# Designing an antibody against a helix-turn-helix DNA binding domain protein

Target sequence: MTAETEASAYGRAYTRLLGELVEELRRSGNLGRPARRVANARIDGMRRGLLAILQADHFMTEDYAASVILTHAGSYCE

Starting antibody Fv: VH: EVQLVESGGGLVKPGGSLKLSCAASGFTFDFVLMSWVRQSPEKRLEWVAEVFSASNVKYYPDTLTGRFTISRDNAKNTLYLEMTSLRSEDTAMYYCASYVDIRAYWGQGTLVTVSA VL: DIVMTQSPSSLAVSVGEKVTMSCRSSQSLFNSNTQKNSLAWFQQKPGQSPKMLIYWASTRQSGVPDRFTGSGSGTDFTLTISSVQAEDLAVYYCKQRKSQTTFGGGTKLEIK

Computed backbone of the complex, before any changes:
């Protein structure tokens, strides 16, 4: 497995998981309190997964990775 | 094969400015963290800037307080560091570094000397 | 900022001897998102740029000889070279990326 092939896999995983996070955020805006608690746990897990991908593959700091994720998620609020 | 080549270093007087370049090859700038790290004459290593390709979010140490600007031209596979209001303590070898697929790549460096 | 302190600042050993050098951080480097310590070791041979040897405190980078071992967790980390070779002459740096990146001051390894 080449370095470029592995980089593509991490990039695809990040893009896929970010898309899932955005969809979960959209879905959770319509939920009642008990269902929102489950959705919030899933959102937190997705956010932690995105942080792990950025910190493992690119050796980003936690604060920087959090800013990158926030910027990407914010682009969907247009 | 990944290669990083820095250029643009030289001798400059205090208060002056320089713009460093880093030409990258052997990978694409689509999911890549790029950074600048400098090494003083005393061999101390210090991170000075980083930027991620996908968001153009730039990150700097608090101590550099707006004197350095990192930027990149993805079409040219080139990273830049613009340095202004240079001081003698900015004298260092400046390295371009890339973090791709759990590997760190470093260029050979470009020397910046700030002297009256 | 997280302060990284390396010791000793320099040492000299003969080929074949075991070397141990220390890196201590002012705060824990354990990252709960990755479940790893965000600590790397770099080797800089004379006239060369730094090269990563160890990441996540104990994982060897591809191509790094088995004689290099990283260990430790939290705030205390160690790089061990089990049988020093002549080509190991270098300065060794630790680096943290738990927060804004900082480096230790380095340990210079000389070969007698």
């Amino acid at each position: 497995m080449t370095a470029e092939t592995e980089a593509s896999a991490y990039g695809r995983a990040y893009t896929r998981l970010l898309g899932e996070l955005v969809e979960e955020l959209r879905r959770s805006g319509n939920l009642g309190r008990p269902a929102r608690r489950v959705a919030n746990a899933r959102i937190d897990g997705m956010r932690r997964g995105l942080l792990a991908i950025l910190q493992a593959d690119h050796f980003m700091t936690e604060d920087y990775a959090a800013s990158v994720i926030l910027t990407h998620a914010g682009s969907y609020c247009e | 094969e990944v290669q990083l080549v820095e250029s643009g270093g030289g001798l400059v007087k205090p208060g002056g400015s320089l713009k460093l370049s880093c030409a990258a090859s052997g990978f694409t700038f689509d999911f890549v963290l790029m950074s600048w790290v400098r090494q003083s004459p005393e061999k101390r290593l210090e991170w000075v800037a980083e930027v991620f390709s996908a968001s153009n979010v730039k990150y700097y140490p608090d101590t550099l307080t707006g004197r350095f600007t990192i930027s990149r031209d993805n079409a040219k596979n080139t990273l830049y560091l613009e340095m202004t209001s240079l001081r003698s303590e900015d004298t260092a070898m400046y390295y371009c570094a890339s973090y791709v697929d759990i590997r760190a790549y470093w260029g050979q460096g470009t020397l910046v000397t700030v002297s009256a | 900022d997280i302060v990284m302190t390396q010791s000793p600042s320099s040492l000299a050993v003969s080929v074949g001897e075991k070397v141990t050098m220390s890196c201590r951080s002012s705060q824990s480097l354990f990252n709960s998102n990755t479940q790893k310590n965000s600590l790397a070791w770099f080797q800089q041979k004379p006239g060369q740029s730094p090269k990563m040897l160890i990441y996540w405190a104990s994982t060897r980078q591809s191509g790094v000889p088995d004689r290099f071992t990283g260990s430790g967790s939290g705030t205390d980390f160690t790089l061990t070279i089990s049988s020093v070779q002549a080509e190991d002459l270098a300065v060794y740096y630790c680096k943290q990326r738990k927060s804004q990146t900082t480096f230790g001051g380095g340990t210079k390894l000389e070969i007698k």

The site comprises a helix bearing Ala7, Tyr10 and Tyr14, helical stretches spanning Arg48–His58 and Glu62–His72, and the Phe59–Met60–Thr61 loop between those stretches. Binder residues carry H: (heavy) or L: (light), numbered sequentially along each chain; unprefixed residues are the target's. Every structure and outcome here comes from a prediction model, not an assay. Each round modifies the template, the best design so far.

## Round 1

Problem: The starting antibody has no reliably predicted placement. What does H:Val100→Arg/H:Asp101→Asn, in CDR-H3, do?

Solution: It ranks better and becomes the template. H:Arg100 hydrogen-bonds to Ala3's backbone, while H:Asn101 meets Glu6 and Tyr10 and forms a backbone-to-backbone hydrogen bond with Asp57. A more positive loop plausibly suits these acidic neighbours.

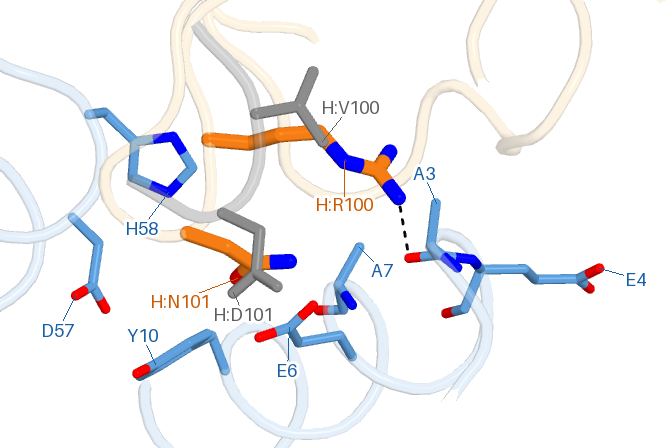
H:Val100→Arg/H:Asp101→Asn near Ala3, Tyr10 and Asp57, with old side chains gray, new ones orange and target residues blue. These views use one predicted model apiece and draw its polar contacts as dashes; the discussion ignores those that don't recur across predictions.

## Round 2

Problem: H:Thr28 touches Glu4, H:Ile102 contacts Phe59 and Asp57's backbone, and L:Arg97 hydrogen-bonds to Phe59's backbone. How does H:Thr28→Gly/H:Ile102→Phe/L:Arg97→Asn fare?

Solution: It outperforms the template in silico and replaces it. Both hydrogen bonds survive, H:Phe102 lies against Tyr10, Ala56 and Asp57, and L:Asn97 also nestles against Phe59. H:Gly28 only grazes Glu4. Broader packing may explain the shared gain.

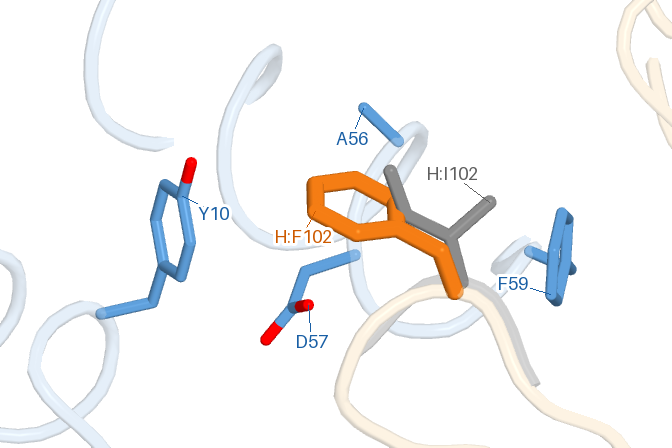
H:Ile102→Phe beside Tyr10, Ala56, Asp57 and Phe59.

## Round 3

Problem: In CDR-H1, H:Phe31 covers Gly11, Tyr14 and His58, and H:Leu33 meets Met60 and Tyr64. What follows from H:Phe31→Ile/H:Leu33→Val?

Solution: The variant ranks far worse. H:Ile31 loses Gly11, H:Val33 trades Tyr64 for His58, and H:Phe52 loses His58, Tyr64 and His72. The smaller side chains probably underfill this surface.

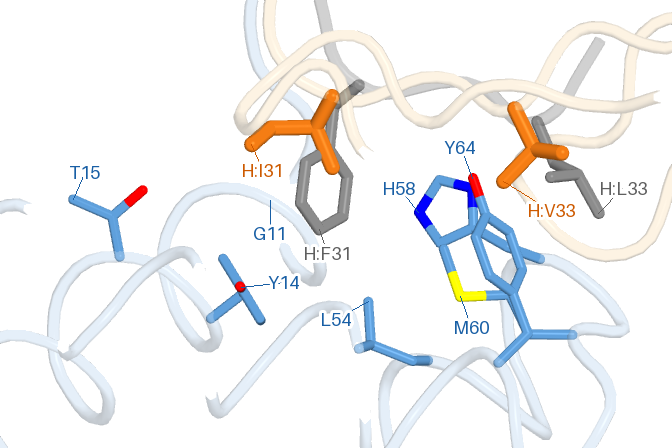
H:Phe31→Ile/H:Leu33→Val with Gly11, Tyr14, His58, Met60 and Tyr64.

## Round 4

Problem: In CDR-H2, H:Ser55 rests against His72 and H:Tyr59 against Tyr64. Does H:Ser55→Asn/H:Tyr59→Met matter?

Solution: The ranking is about level, so the template stays. H:Asn55 hydrogen-bonds to His72 and Val68's backbone, and H:Met59 retains Tyr64. However, H:Ala54's backbone bond to His72 disappears, perhaps cancelling the gains.

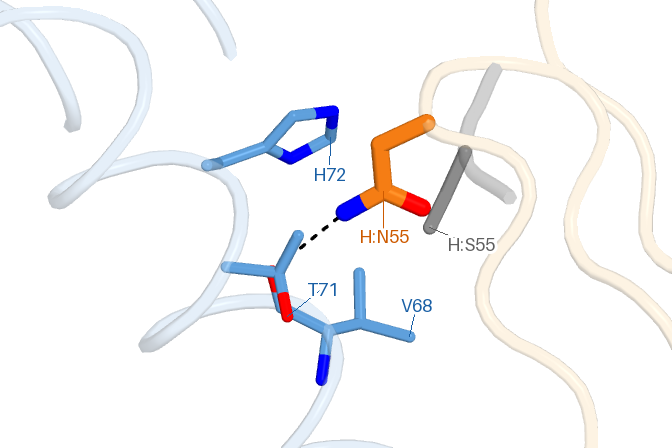
H:Ser55→Asn beside Val68, Thr71 and His72.

## Round 5

Problem: H:Lys58 only brushes Tyr64, and L:Lys95 only brushes Phe59. What is the effect of H:Lys58→Ile/L:Lys95→Phe?

Solution: The design is less likely to bind, by the model. H:Ile58 remains marginal and L:Phe95 makes no lasting contact. The contacts explain little; losing positive charge near an acidic site is one possibility.

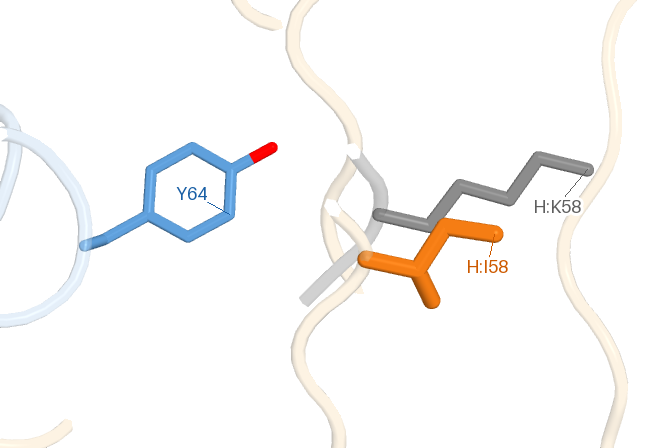
H:Lys58→Ile near Tyr64.

## Round 6

Problem: H:Ser55 touches His72, while L:Asn33 in CDR-L1 lies against Leu51 and Ala52 and hydrogen-bonds to Gln55. How does H:Ser55→Gly/L:Asn33→Ser compare?

Solution: It is inferior by the score. H:Gly55 loses contact, H:Ala54's bond to His72 goes, and L:Ser33 merely skims the asparagine's partners. Shortening both side chains probably loosens both edges of the interface.

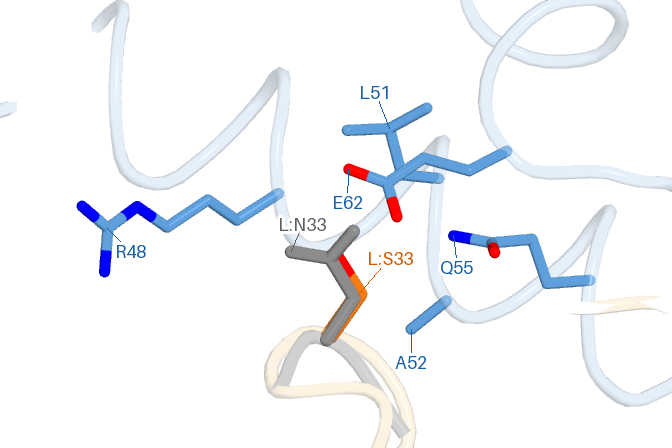
L:Asn33→Ser near Leu51, Ala52 and Gln55.

## Round 7

Problem: H:Val32 grazes His58, and H:Asn101's backbone hydrogen-bonds to Asp57. What does H:Val32→Leu/H:Asn101→Ile bring?

Solution: It underperforms severely in silico, and the model can no longer place the antibody reliably. Branched, nonpolar isoleucine might disturb the loop beside Asp57, or leucine might crowd CDR-H1.

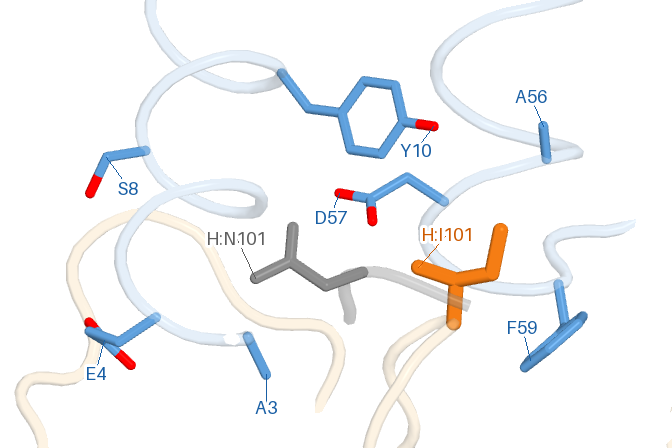
H:Asn101→Ile with Tyr10, Ala56, Asp57 and Phe59.

## Round 8

Problem: H:Val57 contacts Tyr64 and Thr71. H:Phe102 touches Tyr10 and Ala56 and pairs with Asp57's backbone. What about H:Val57→Ile/H:Phe102→Arg?

Solution: This pair is expected to enhance affinity and enters the template. H:Ile57 keeps valine's contacts. H:Arg102 gives up Tyr10 and Ala56 but keeps the backbone bond and adds a salt bridge to Asp57. Charge pairing is the likeliest explanation, although it is not tested alone.

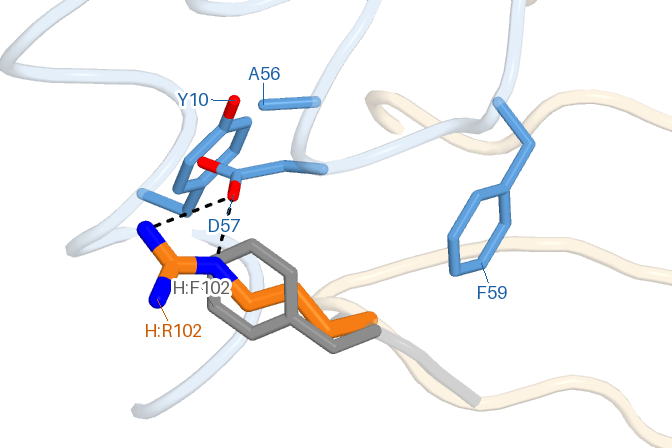
H:Phe102→Arg beside Tyr10, Ala56 and Asp57.

## Round 9

Problem: H:Arg100 now leans on Ala7 and His58, and L:Asn31 skims Gln55. Where does H:Arg100→Val/L:Asn31→Ser rank?

Solution: It ranks worse. H:Val100 keeps the same partners and L:Ser31 stays peripheral, but H:Tyr99 and H:Phe52 both lose His58. Arginine may help hold the neighbouring residues in position.

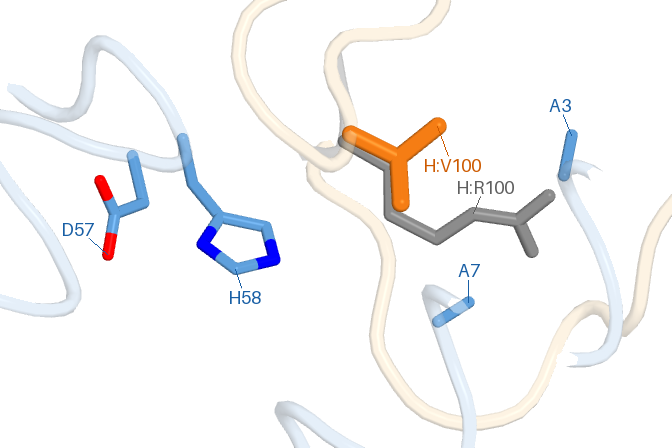
H:Arg100→Val near Ala7, Asp57 and His58.

## Round 10

Problem: H:Gly28 has no lasting contact. H:Tyr99 lies against His58 and Phe59, its backbone hydrogen-bonded to His58. How does H:Gly28→His/H:Tyr99→Gln perform?

Solution: The model finds it more likely to bind, making it the template. H:His28 stays clear of the target. H:Gln99 preserves tyrosine's contacts and adds a side-chain hydrogen bond to His58's backbone, a plausible source of the gain.

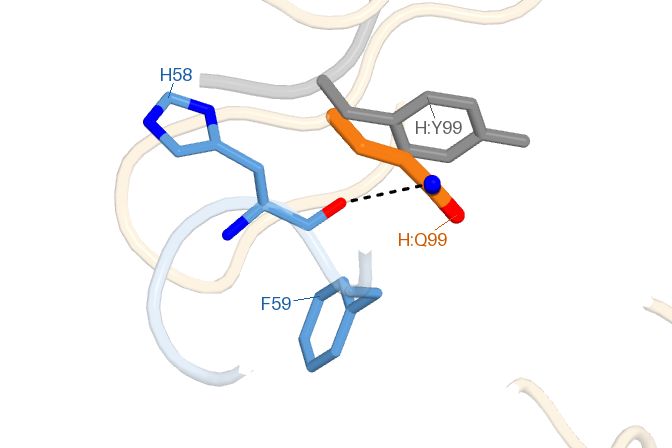
H:Tyr99→Gln beside His58 and Phe59.

## Round 11

Problem: H:Asn101 touches Tyr10, H:Arg102 forms a salt bridge with Asp57, and both pair with Asp57's backbone. What happens with H:Asn101→Gly/H:Arg102→Thr?

Solution: The result is far inferior by the score. Both new residues merely brush the target, the bonds to Asp57 vanish, and H:Gln99 loses its bond to His58's backbone. Added flexibility and lost charge probably unseat the loop.

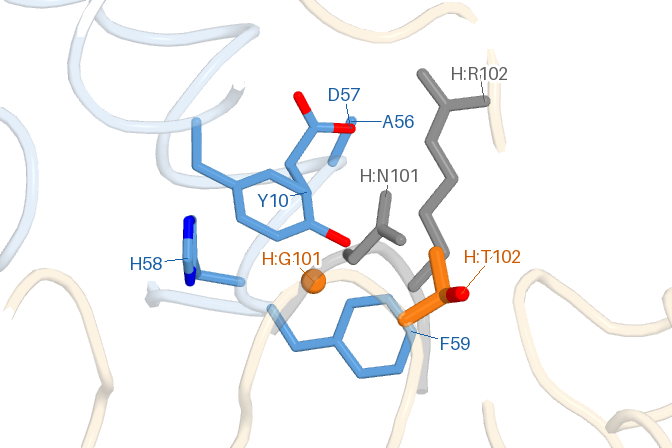
H:Asn101→Gly/H:Arg102→Thr near Tyr10, Asp57, His58 and Phe59.

## Round 12

Problem: H:Phe52 sits among Leu54, His58, Met60 and Tyr64. Framework residue L:Tyr55 touches Phe59, and L:Asn97 hydrogen-bonds to Phe59's backbone. What comes of H:Phe52→Tyr/L:Tyr55→Arg/L:Asn97→Thr?

Solution: It ranks far worse. H:Tyr52 exchanges Leu54 for Val68, L:Arg55 still touches Phe59, and L:Thr97 loses the hydrogen bond. H:Gln99's bonds to His58 also go. The lost bonds, or a hydroxyl in a largely nonpolar pocket, could be responsible.

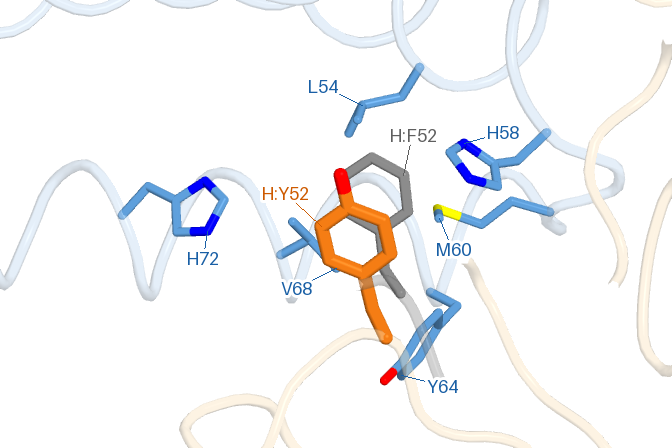
H:Phe52→Tyr among Leu54, His58, Met60, Tyr64 and Val68.

## Round 13

Problem: H:Arg100 contacts Tyr10 and His58, while H:Asn101 meets Tyr10 and Asp57's backbone. How does H:Arg100→Lys/H:Asn101→Ser fare?

Solution: It is expected to reduce affinity sharply. H:Lys100 gains a salt bridge to Asp57, and H:Ser101 hydrogen-bonds to the Ala56 and Asp57 backbones. Yet both leave Tyr10, and H:Gln99 loses its bonds to His58. The new bonds apparently cannot compensate for the rearrangement.

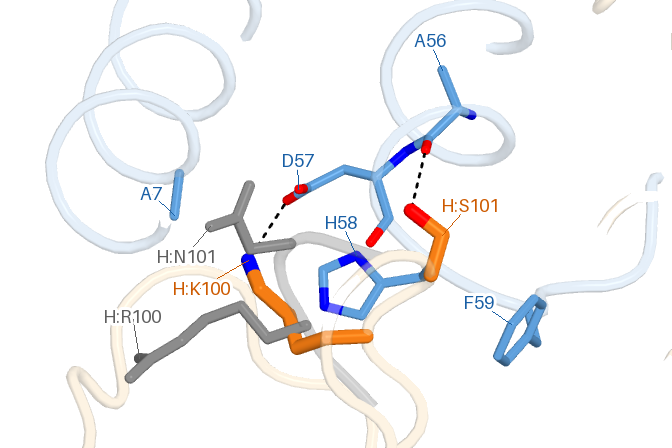
H:Arg100→Lys/H:Asn101→Ser near Ala56, Asp57 and His58, with the old binder laid onto the new pose.

## Round 14

Problem: H:Asp30 touches Ala7 and hydrogen-bonds to Ser8's backbone, L:Asn31 grazes Gln55 and Glu62, and L:Asn97 holds Phe59. What does H:Asp30→Gln/L:Asn31→Gln/L:Asn97→Lys do?

Solution: The variant underperforms badly in silico, leaving no dependable binding geometry. Longer side chains may disrupt the bonds to Ser8 and Phe59, but the cause is unresolved.

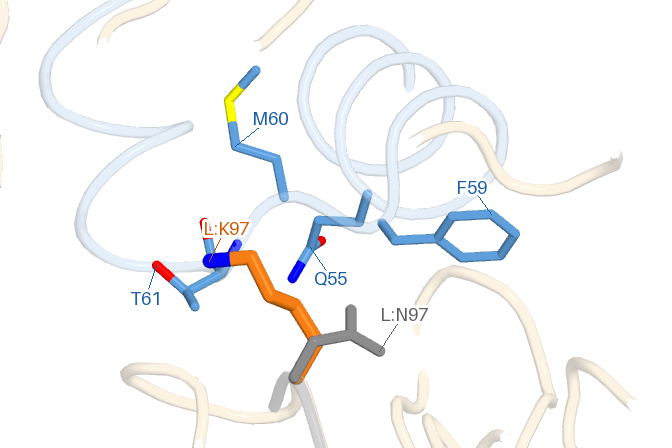
L:Asn97→Lys near Phe59, Met60 and Thr61, with the variant laid onto the earlier design's pose.

## Round 15

Problem: H:Phe52 occupies the Leu54, His58, Met60 and Tyr64 pocket, H:Lys58 brushes Tyr64, and L:Ser32 has no lasting contact. How does H:Phe52→His/H:Lys58→Glu/L:Ser32→Asp rank?

Solution: It ranks worse. H:His52 keeps the pocket contacts and hydrogen-bonds to His58, but H:Gln99 loses its backbone bond there. Neither new acid engages the target. A more polar ring or the added negative charge may be unfavorable.

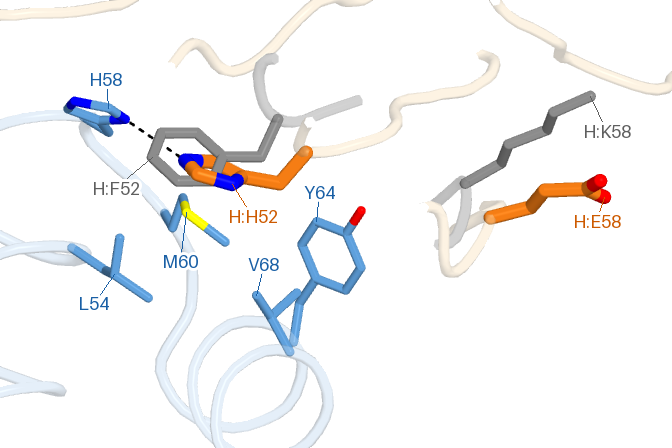
H:Phe52→His/H:Lys58→Glu with Leu54, His58, Met60 and Tyr64.

## The final design

The best design is the round 10 template, combining rounds 1, 2, 8 and 10. It ranks far better than the start and has a confidently predicted interface.

Final sequence: VH: EVQLVESGGGLVKPGGSLKLSCAASGFHFDFVLMSWVRQSPEKRLEWVAEVFSASNIKYYPDTLTGRFTISRDNAKNTLYLEMTSLRSEDTAMYYCASQRNRRAYWGQGTLVTVSA VL: DIVMTQSPSSLAVSVGEKVTMSCRSSQSLFNSNTQKNSLAWFQQKPGQSPKMLIYWASTRQSGVPDRFTGSGSGTDFTLTISSVQAEDLAVYYCKQNKSQTTFGGGTKLEIK

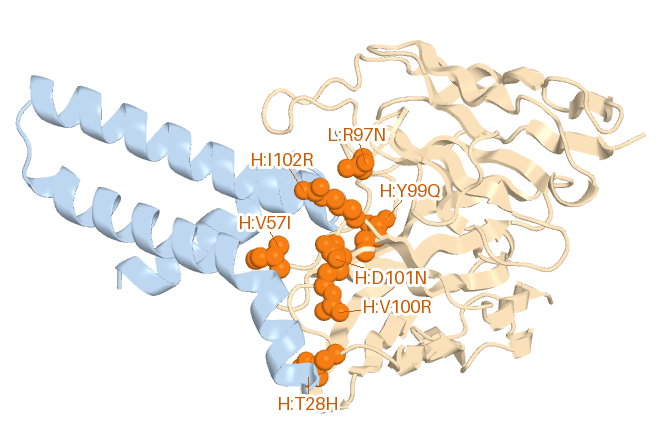
The final complex, with the target pale blue, the binder pale orange and side chains that differ from the start as orange spheres.

## What the predictions favor

Replacements always come in groups, so single-position preferences are inferences.

At the center, the predictions favor a polar, positive CDR-H3: an amide at H:Gln99 for His58's backbone, H:Arg100 and H:Asn101 against Tyr10, and H:Arg102 pairing with Asp57.

Around it, they favor bulky nonpolar side chains: H:Phe31 against Gly11 and Tyr14, and H:Leu33 and H:Phe52 against Met60 and Tyr64. Short polar residues secure the edges, with H:Asp30 at Ser8, L:Asn33 at Gln55 and L:Asn97 at Phe59. H:Ser55 and H:Tyr59 appear to tolerate asparagine and methionine together.

The predictions disfavor shrinking the CDR-H1 hydrophobes, making H:Phe52 more polar, removing peripheral lysines, and gaining new bonds at the cost of H:Gln99's hold on His58.